Biochemist: The target is a fungal phosphoglycerate mutase family protein: MGWFDDSSDQAQAYEEVTQRPHEAKWSHELIGGAAAYEAAKAYEDHVAQNGHPDEHAQAKEILAGAIGFFVDREVETKGLDFIDREKAKRHAQQQAEEQLNNQYGDRW

The starting nanobody, numbered sequentially like the target, is: EVKLVESGGGLVQPGGSLRLSCAASGSLSILGAVGWYRQTPGKQRDLVADIMAAGYTYYGDSVKGRFTISRDNTKNTVYLQMNSLKPEDTAVYYCYGETFTYTEYWGQGTQVTVSS

Predicted starting complex, target first:
């Protein structure tokens, strides 16, 4: 994924969550990192089909939607009610927005 | 809005294979997950498989190891490769997508029949 290279914390978190869930040390940081990775791909899929959003806020909303979907689904399907979803979502959003700005920050 | 259209269903012998396709009219990019459910008469629809944007897949226990889901964003299409088919796989297979805001889209369904 172009936003997060294979050695990034986010790529490694995504691999752990998706490939080795029963070895994972679940935390809001792990889920948040994985969610940021997924959201970056969802954002690039949006751009490939629709072009870049006109507004910076709109780009952030696309990321937030993808992050929320991933976090909610992982917590529910893996029974991780002890995880603070809001901390996981904020952690993911911060990382994804940092990369959004690195990749496209001069567009707004 | 997305419209989902399935194809590839049919009659096959036990042990055989089929490949289902789900073509989306509209953008797959609004879907957080897309895949298949199946339904036998008188029962609720069961999740067969789905796939997310970065390639994360889920499989129902009864199909894990036999079915493979994949996604081609350039064709706006999701595929279900169904191998080692059994009579209990007989069902109507529905393409299903869920947006990031949890709106559901369903296809019309395609019949798969596994019979000697």
């Amino acid at each position: 994924m172009g936003w997060f290279d294979d050695s990034s914390d986010q790529a490694q978190a995504y691999e752990e969550v998706t490939q080795r869930p029963h070895e994972a040390k679940w935390s809001h940081e792990l889920i948040g990192g994985a969610a940021a990775y997924e959201a970056a791909k969802a954002y690039e899929d949006h751009v490939a089909q629709n072009g870049h959003p006109d507004e910076h806020a709109q780009a952030k909303e696309i990321l937030a939607g993808a992050i929320g979907f991933f976090v909610d689904r992982e917590v529910e399907t893996k029974g991780l009610d002890f995880i603070d979803r809001e901390k996981a979502k904020r952690h993911a959003q911060q990382q994804a927005e940092e990369q959004l700005n690195n990749q496209y920050g001069d567009r707004w | 809005e997305v419209k989902l259209v399935e194809s590839g269903g049919g009659l096959v012998q036990p042990g055989g294979s089929l490949r289902l396709s789900c073509a989306a009219s509209g953008s797959l990019s609004i879907l957080g997950a897309v895949g298949w459910y199946r339904q036998t008469p008188g029962k609720q629809r069961d999740l067969v498989a789905d796939i997310m944007a970065a390639g994360y897949t889920y499989y129902g226990d009864s199909v894990k190891g036999r079915f493979t889901i994949s996604r081609d964003n350039t064709k706006n299409t999701v595929y279900l490769q169904m191998n080692s088919l059994k009579p209990e796989d007989t069902a109507v297979y529905y393409c299903y997508g869920e947006t990031f805001t949890y709106t559901e889209y369903w296809g019309q369904g395609t019949q798969v029949t596994v019979s000697s």

Structural biologist: All structures and binding effects here are computed predictions rather than measurements.

Biochemist: The first step changes the nanobody's Ala33 to Val, Tyr58 to Gly and Thr99 to Pro. What happens?

Structural biologist: Ala33 in CDR1 rests on target Phe69, Thr99 in CDR3 grazes that ring, and Tyr58 in CDR2 grazes target Arg73. Computed binding goes down. Val33 keeps its contact, Gly58 stays marginal and Pro99 has no steady partner. The pose shifts, and binder Tyr56 loses a hydrogen bond to target Lys78. No single replacement can be blamed, and we keep the starting design.

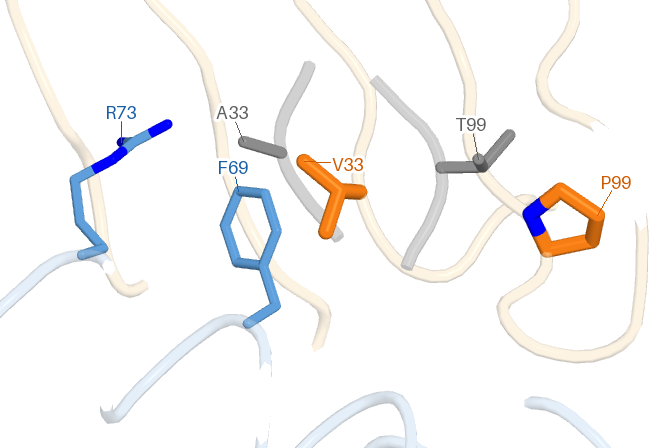
Ala33 to Val and Thr99 to Pro near target Phe69 and Arg73, with old side chains gray, new ones orange and target residues blue. In every panel, a dashed line is a polar contact in that particular model; the text follows the consensus of the predictions, so the two can differ.

Biochemist: What about Tyr58 to His alone?

Structural biologist: Tyrosine only brushes target Arg73, and this replacement is predicted to strengthen binding. Histidine hydrogen-bonds to that arginine, probably because its shorter ring places an acceptor within reach. This becomes the working design.

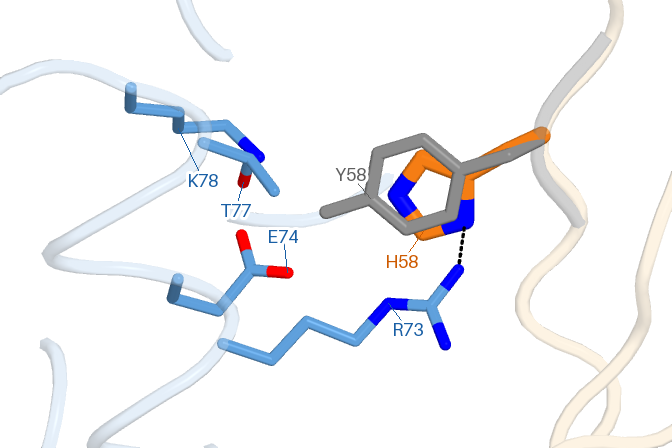
Tyr58 to His beside target Arg73, Glu74, Thr77 and Lys78.

Biochemist: And His58 to Asp?

Structural biologist: Replacing the histidine bonded to target Arg73 comes out behind in the prediction. Aspartate makes no steady contact. It may be too short to reach the arginine, or disfavored by nearby target Glu74. His58 stays.

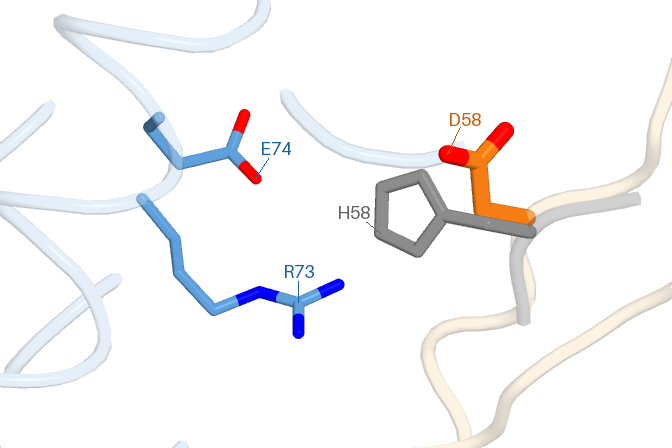
His58 to Asp near target Arg73 and Glu74.

Biochemist: What does Tyr56 to Gly do?

Structural biologist: This CDR2 tyrosine lies against target Thr18 and Phe70 and hydrogen-bonds to target Glu74 and Lys78, while its backbone bonds to target Tyr14. Computed binding goes up. Glycine keeps only the backbone bond. Binder Ser27 regains a hydrogen bond to target Gln49, but His58 loses its bond to the arginine. The contacts do not explain the gain well; perhaps the loop settles more easily. Gly56 is carried forward.

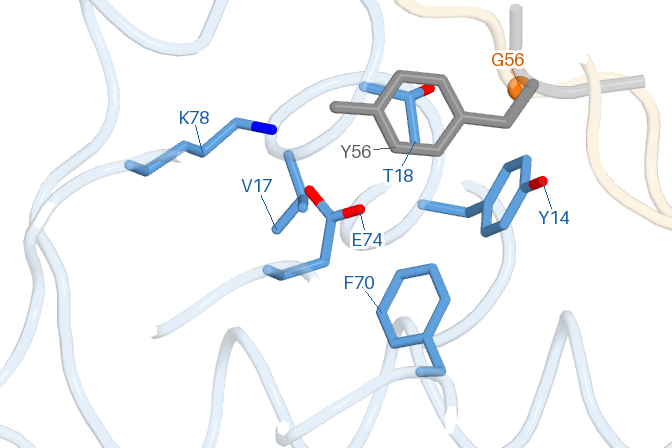
Tyr56 to Gly among target Tyr14, Thr18, Phe70, Glu74 and Lys78.

Biochemist: Suppose we combine Ala53 to Ser, Ala54 to Val and Gly56 to Leu.

Structural biologist: Both CDR2 alanines make backbone hydrogen bonds to target Glu38. Ala53 also meets target Lys41 and Ala42, Ala54 nestles among target Tyr14, Tyr37 and Lys41, and Gly56 bonds to target Tyr14. Computed binding goes down sharply, and no reliable binding arrangement emerges. Three larger side chains may overcrowd this closely fitted loop, so we discard them.

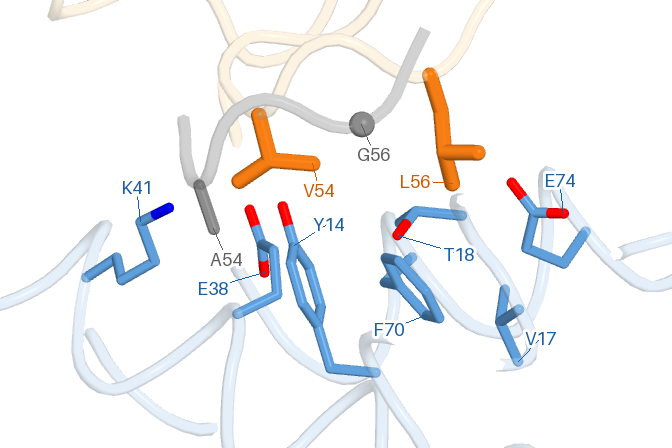
Ala54 to Val and Gly56 to Leu near target Tyr14, Thr18, Glu38 and Lys41.

Biochemist: How about Gly32 to Val in CDR1?

Structural biologist: The glycine lightly touches target Glu38 and Phe69. The variant comes out far behind in the prediction. Valine presses on target Ala66 and Phe69, while binder Phe100 and Tyr102 lose contact with Phe69 and Ser27 loses its hydrogen bond. The branched side chain probably displaces CDR3, and new contacts elsewhere do not compensate. Gly32 stays.

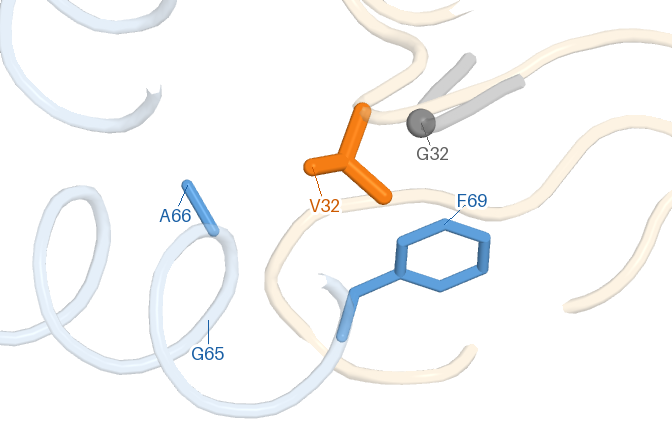
Gly32 to Val beside target Gly65, Ala66 and Phe69.

Biochemist: What of Leu31 to Phe, His58 to Lys and Phe100 to Tyr together?

Structural biologist: Leu31 in CDR1 and His58 have no steady target partner at this point, while Phe100 in CDR3 covers target Ala42, Gly65, Ala66 and Phe69. The combination is predicted to strengthen binding. Phe31 still lacks a partner, and Tyr100 covers the same patch. Lys58 hydrogen-bonds to target Thr77, despite sitting near the positive target Arg73 and Lys78, and binder Met52 gains contact with target Glu38 and Arg73. Those additions may help, but no replacement is isolated. All three enter the working design.

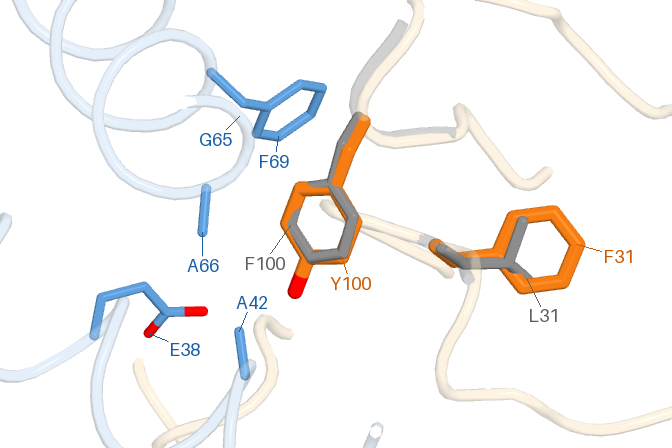
Phe100 to Tyr and Leu31 to Phe, with target Glu38, Ala42, Gly65, Ala66 and Phe69.

Biochemist: And Ser29 to Thr, Gly32 to Ser and Glu98 to Leu?

Structural biologist: Ser29 in CDR1 sits against target Asp45, Gly32 skims target Glu38 and Phe69, and Glu98 in CDR3 leans on that phenylalanine. Computed binding goes down. Thr29 keeps its partner, and Ser32 and Leu98 both touch the ring. However, binder Asn73 loses its hydrogen bond to target Asp45, and Tyr100 leaves target Ala42 and Gly65. Crowding at position 32 would fit the valine result, though it is not isolated here. None is kept.

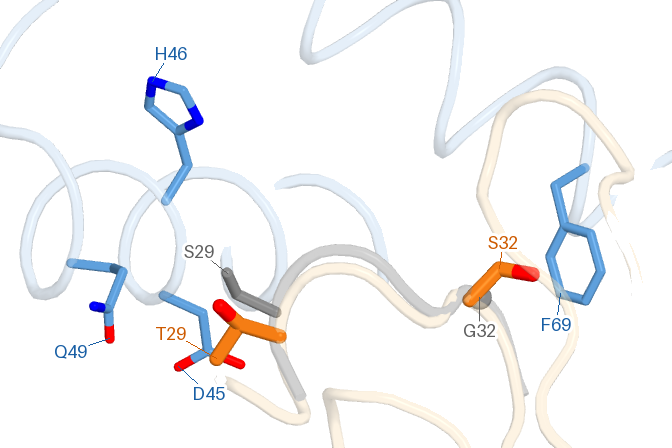
Ser29 to Thr and Gly32 to Ser near target Asp45, His46, Gln49 and Phe69.

Biochemist: What happens with Glu98 to Arg?

Structural biologist: The glutamate lies against target Phe69, and reversing its charge leaves computed binding about level. Arginine makes the same contact, suggesting that the side chain's carbon stretch matters more than its charge. We retain Glu98.

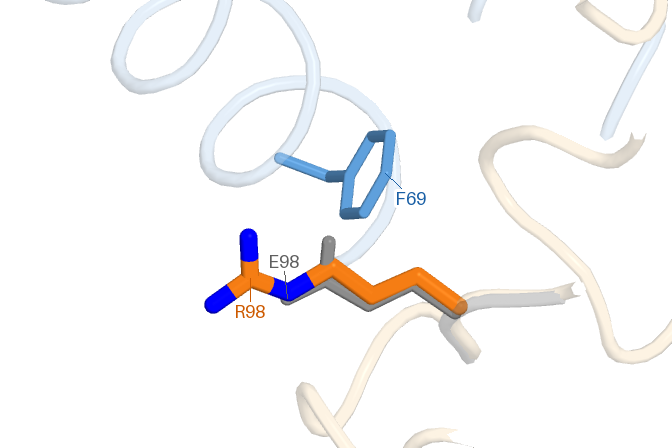
Glu98 to Arg beside target Phe69.

Biochemist: And Tyr102 to Asn?

Structural biologist: This CDR3 tyrosine rests on target Phe69 and hydrogen-bonds to target Asp72. The prediction hardly moves. Asparagine loses the bond and only grazes the ring, so those contacts seem to contribute little. Tyr102 stays.

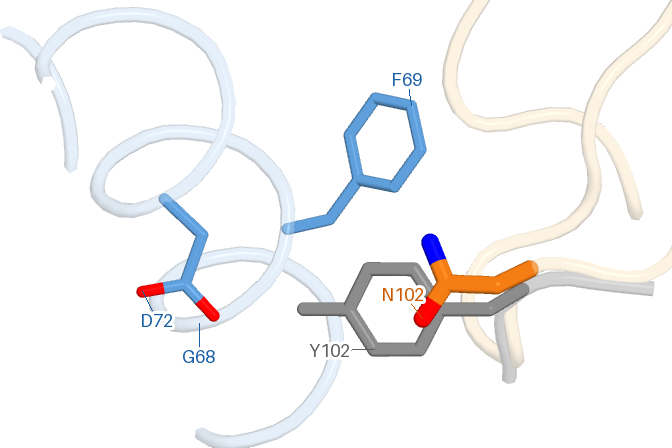
Tyr102 to Asn near target Gly68, Phe69 and Asp72.

Biochemist: What about Tyr102 to Ser?

Structural biologist: With the same two tyrosine contacts at stake, predicted binding is again about unchanged. Serine has no steady partner, although binder Thr57 gains a hydrogen bond to target Gln19. Position 102 looks dispensable, and the working design stands.

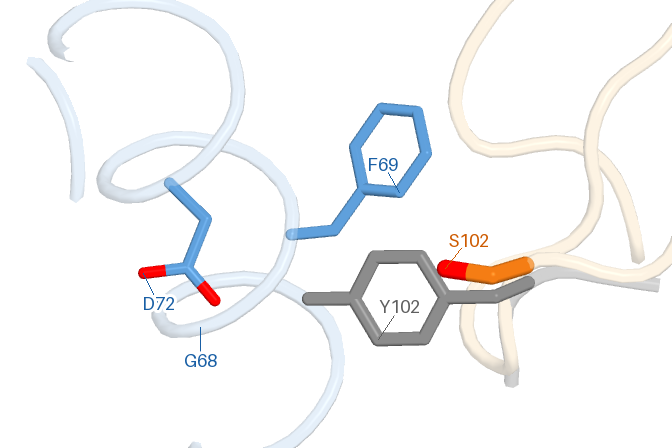
Tyr102 to Ser near target Gly68, Phe69 and Asp72.

Biochemist: How do Gly32 to Ala, Ala53 to Phe and Ala54 to Asp fare?

Structural biologist: Gly32 is just within reach of target Glu38 and Phe69, and the alanines hold the backbone bonds to that glutamate. The set is predicted to weaken binding greatly, leaving no trustworthy pose. Phe53 may not fit, and Asp54 would bring negative charge near the glutamate, but their effects cannot be separated. We drop all three.

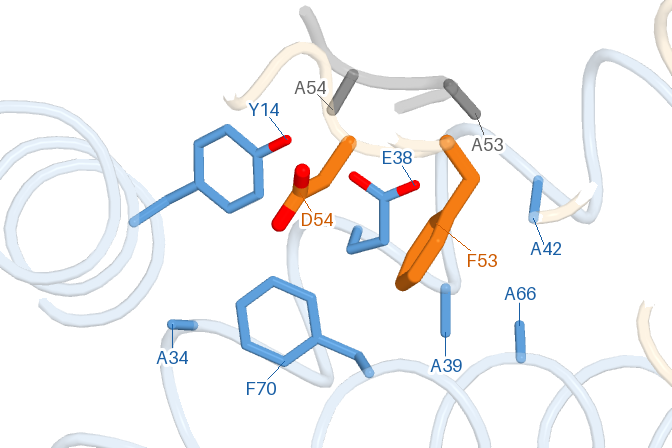
Ala54 to Asp and Ala53 to Phe, laid onto the earlier design's pose, near target Tyr14, Glu38, Ala42 and Phe70.

Biochemist: What does Tyr102 to Ile give?

Structural biologist: Replacing the tyrosine that meets target Phe69 and Asp72 comes out even in the prediction. Isoleucine keeps the ring contact without the hydrogen bond, so hydrophobic packing here apparently offers no advantage over serine. We keep tyrosine.

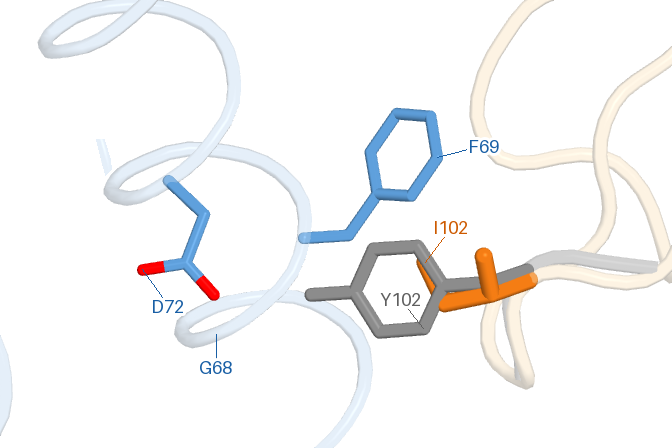
Tyr102 to Ile near target Gly68, Phe69 and Asp72.

Biochemist: And Ser29 to Pro?

Structural biologist: Serine sits against target Asp45, and replacing it this way is predicted to weaken binding. Proline merely brushes target Gln49, binder Ser27 loses its packing there, and Tyr100 loses target Gly65. Proline's constrained backbone probably reshapes CDR1, so it is set aside.

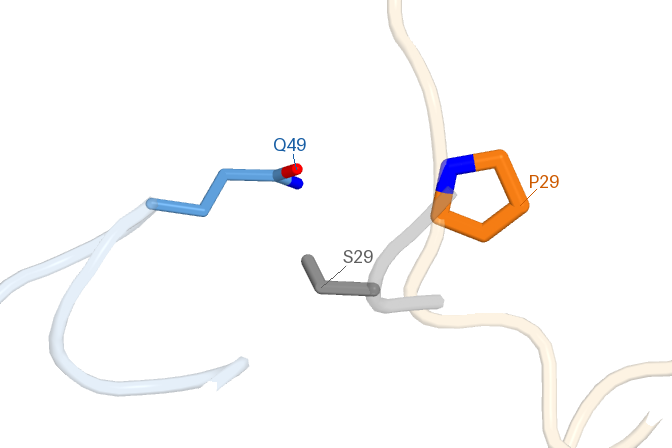
Ser29 to Pro near target Gln49, with the old binder laid onto the new pose.

Biochemist: What about Ser29 to Asp?

Structural biologist: Starting from that same contact with target Asp45, computed binding holds about steady. Aspartate keeps it, adds target His46 and Gln49, and hydrogen-bonds to target Asn50. Repulsion between the two aspartates may offset those gains. Ser29 remains.

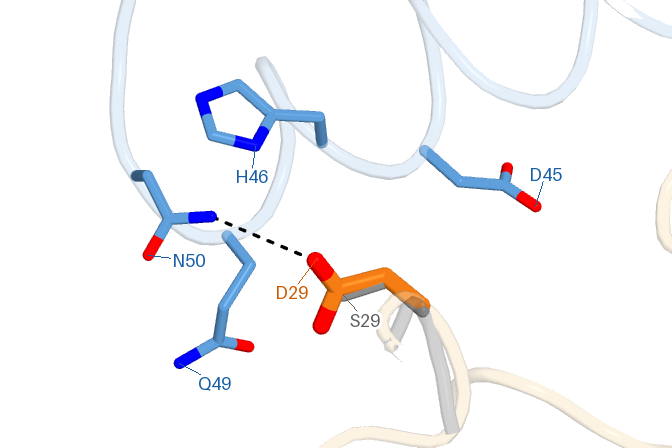
Ser29 to Asp among target Asp45, His46, Gln49 and Asn50.

Biochemist: How does Ala54 to Thr do?

Structural biologist: The alanine is enclosed by target Tyr14, Tyr37, Glu38 and Lys41. Computed binding goes down steeply. Threonine touches all four and hydrogen-bonds to Tyr14 and Glu38, but binder Ala53 loses target Lys41 and Ala42, and Met52 loses target Glu38. The extra bulk probably levers the loop away, consistent with the combinations containing valine or aspartate here. Ala54 stays.

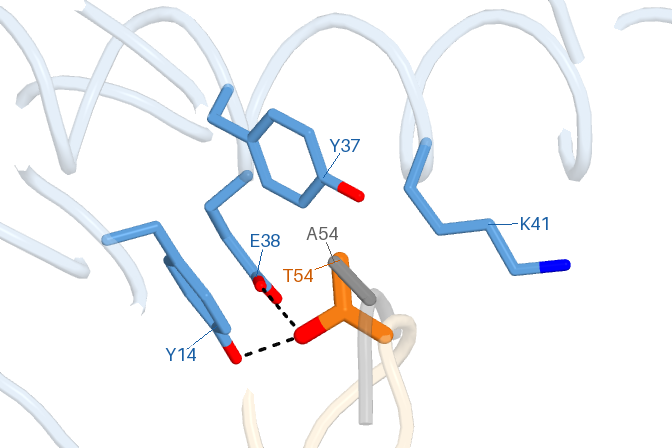
Ala54 to Thr among target Tyr14, Tyr37, Glu38 and Lys41.

Biochemist: And Gly56 to Arg?

Structural biologist: Glycine offers just its backbone bond to target Tyr14. The variant comes out about level in the prediction. Arginine keeps that bond, lies against target Tyr14 and Thr18, and forms a salt bridge with target Glu74. It also approaches the like-charged target Arg73, and binder Lys58 loses its packing on target Thr77, so gains and costs may cancel. Evidently a large residue can fit, but Gly56 is retained.

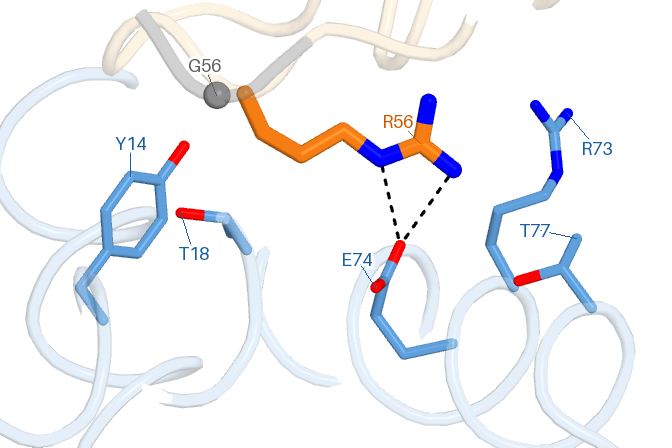
Gly56 to Arg near target Tyr14, Thr18, Arg73, Glu74 and Thr77.

Biochemist: Which design is best overall?

Structural biologist: The one carrying Leu31 to Phe, Tyr56 to Gly, Tyr58 to Lys and Phe100 to Tyr. It comes out far ahead of the start in the prediction, with a confidently modelled interface: EVKLVESGGGLVQPGGSLRLSCAASGSLSIFGAVGWYRQTPGKQRDLVADIMAAGGTKYGDSVKGRFTISRDNTKNTVYLQMNSLKPEDTAVYYCYGETYTYTEYWGQGTQVTVSS

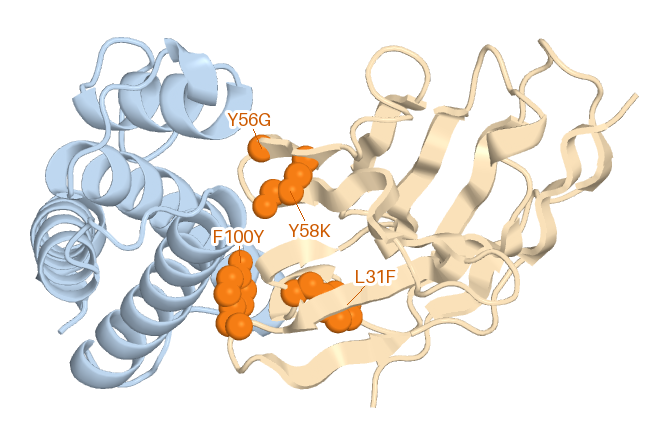
The final complex, target pale blue and binder pale orange, with side chains that differ from the start as orange spheres.

Biochemist: So what does this target want from a binder?

Structural biologist: The predictions favor a close fit against its helices. Small alanines at binder positions 53 and 54 go with backbone bonds to target Glu38, and glycine at 32 seems to leave room for an aromatic residue at 100 to cover target Ala42, Gly65, Ala66 and Phe69. Binder Met52, the salt bridge from binder Asp50 to target Arg73, and hydrogen bonds from binder Ser27 and Asn73 to target Gln49 and Asp45 complete the interface, though these positions are untested.

At binder position 56, glycine is favored over tyrosine, with arginine comparable to glycine. At 58, a polar side chain that reaches a partner looks useful: histidine, or lysine within its combination. Positions 98 and 102 tolerate variety. The predictions argue against added bulk at 32 or 54, proline at 29 and aspartate at 58, and against new contacts that come at the cost of their neighbors' fit.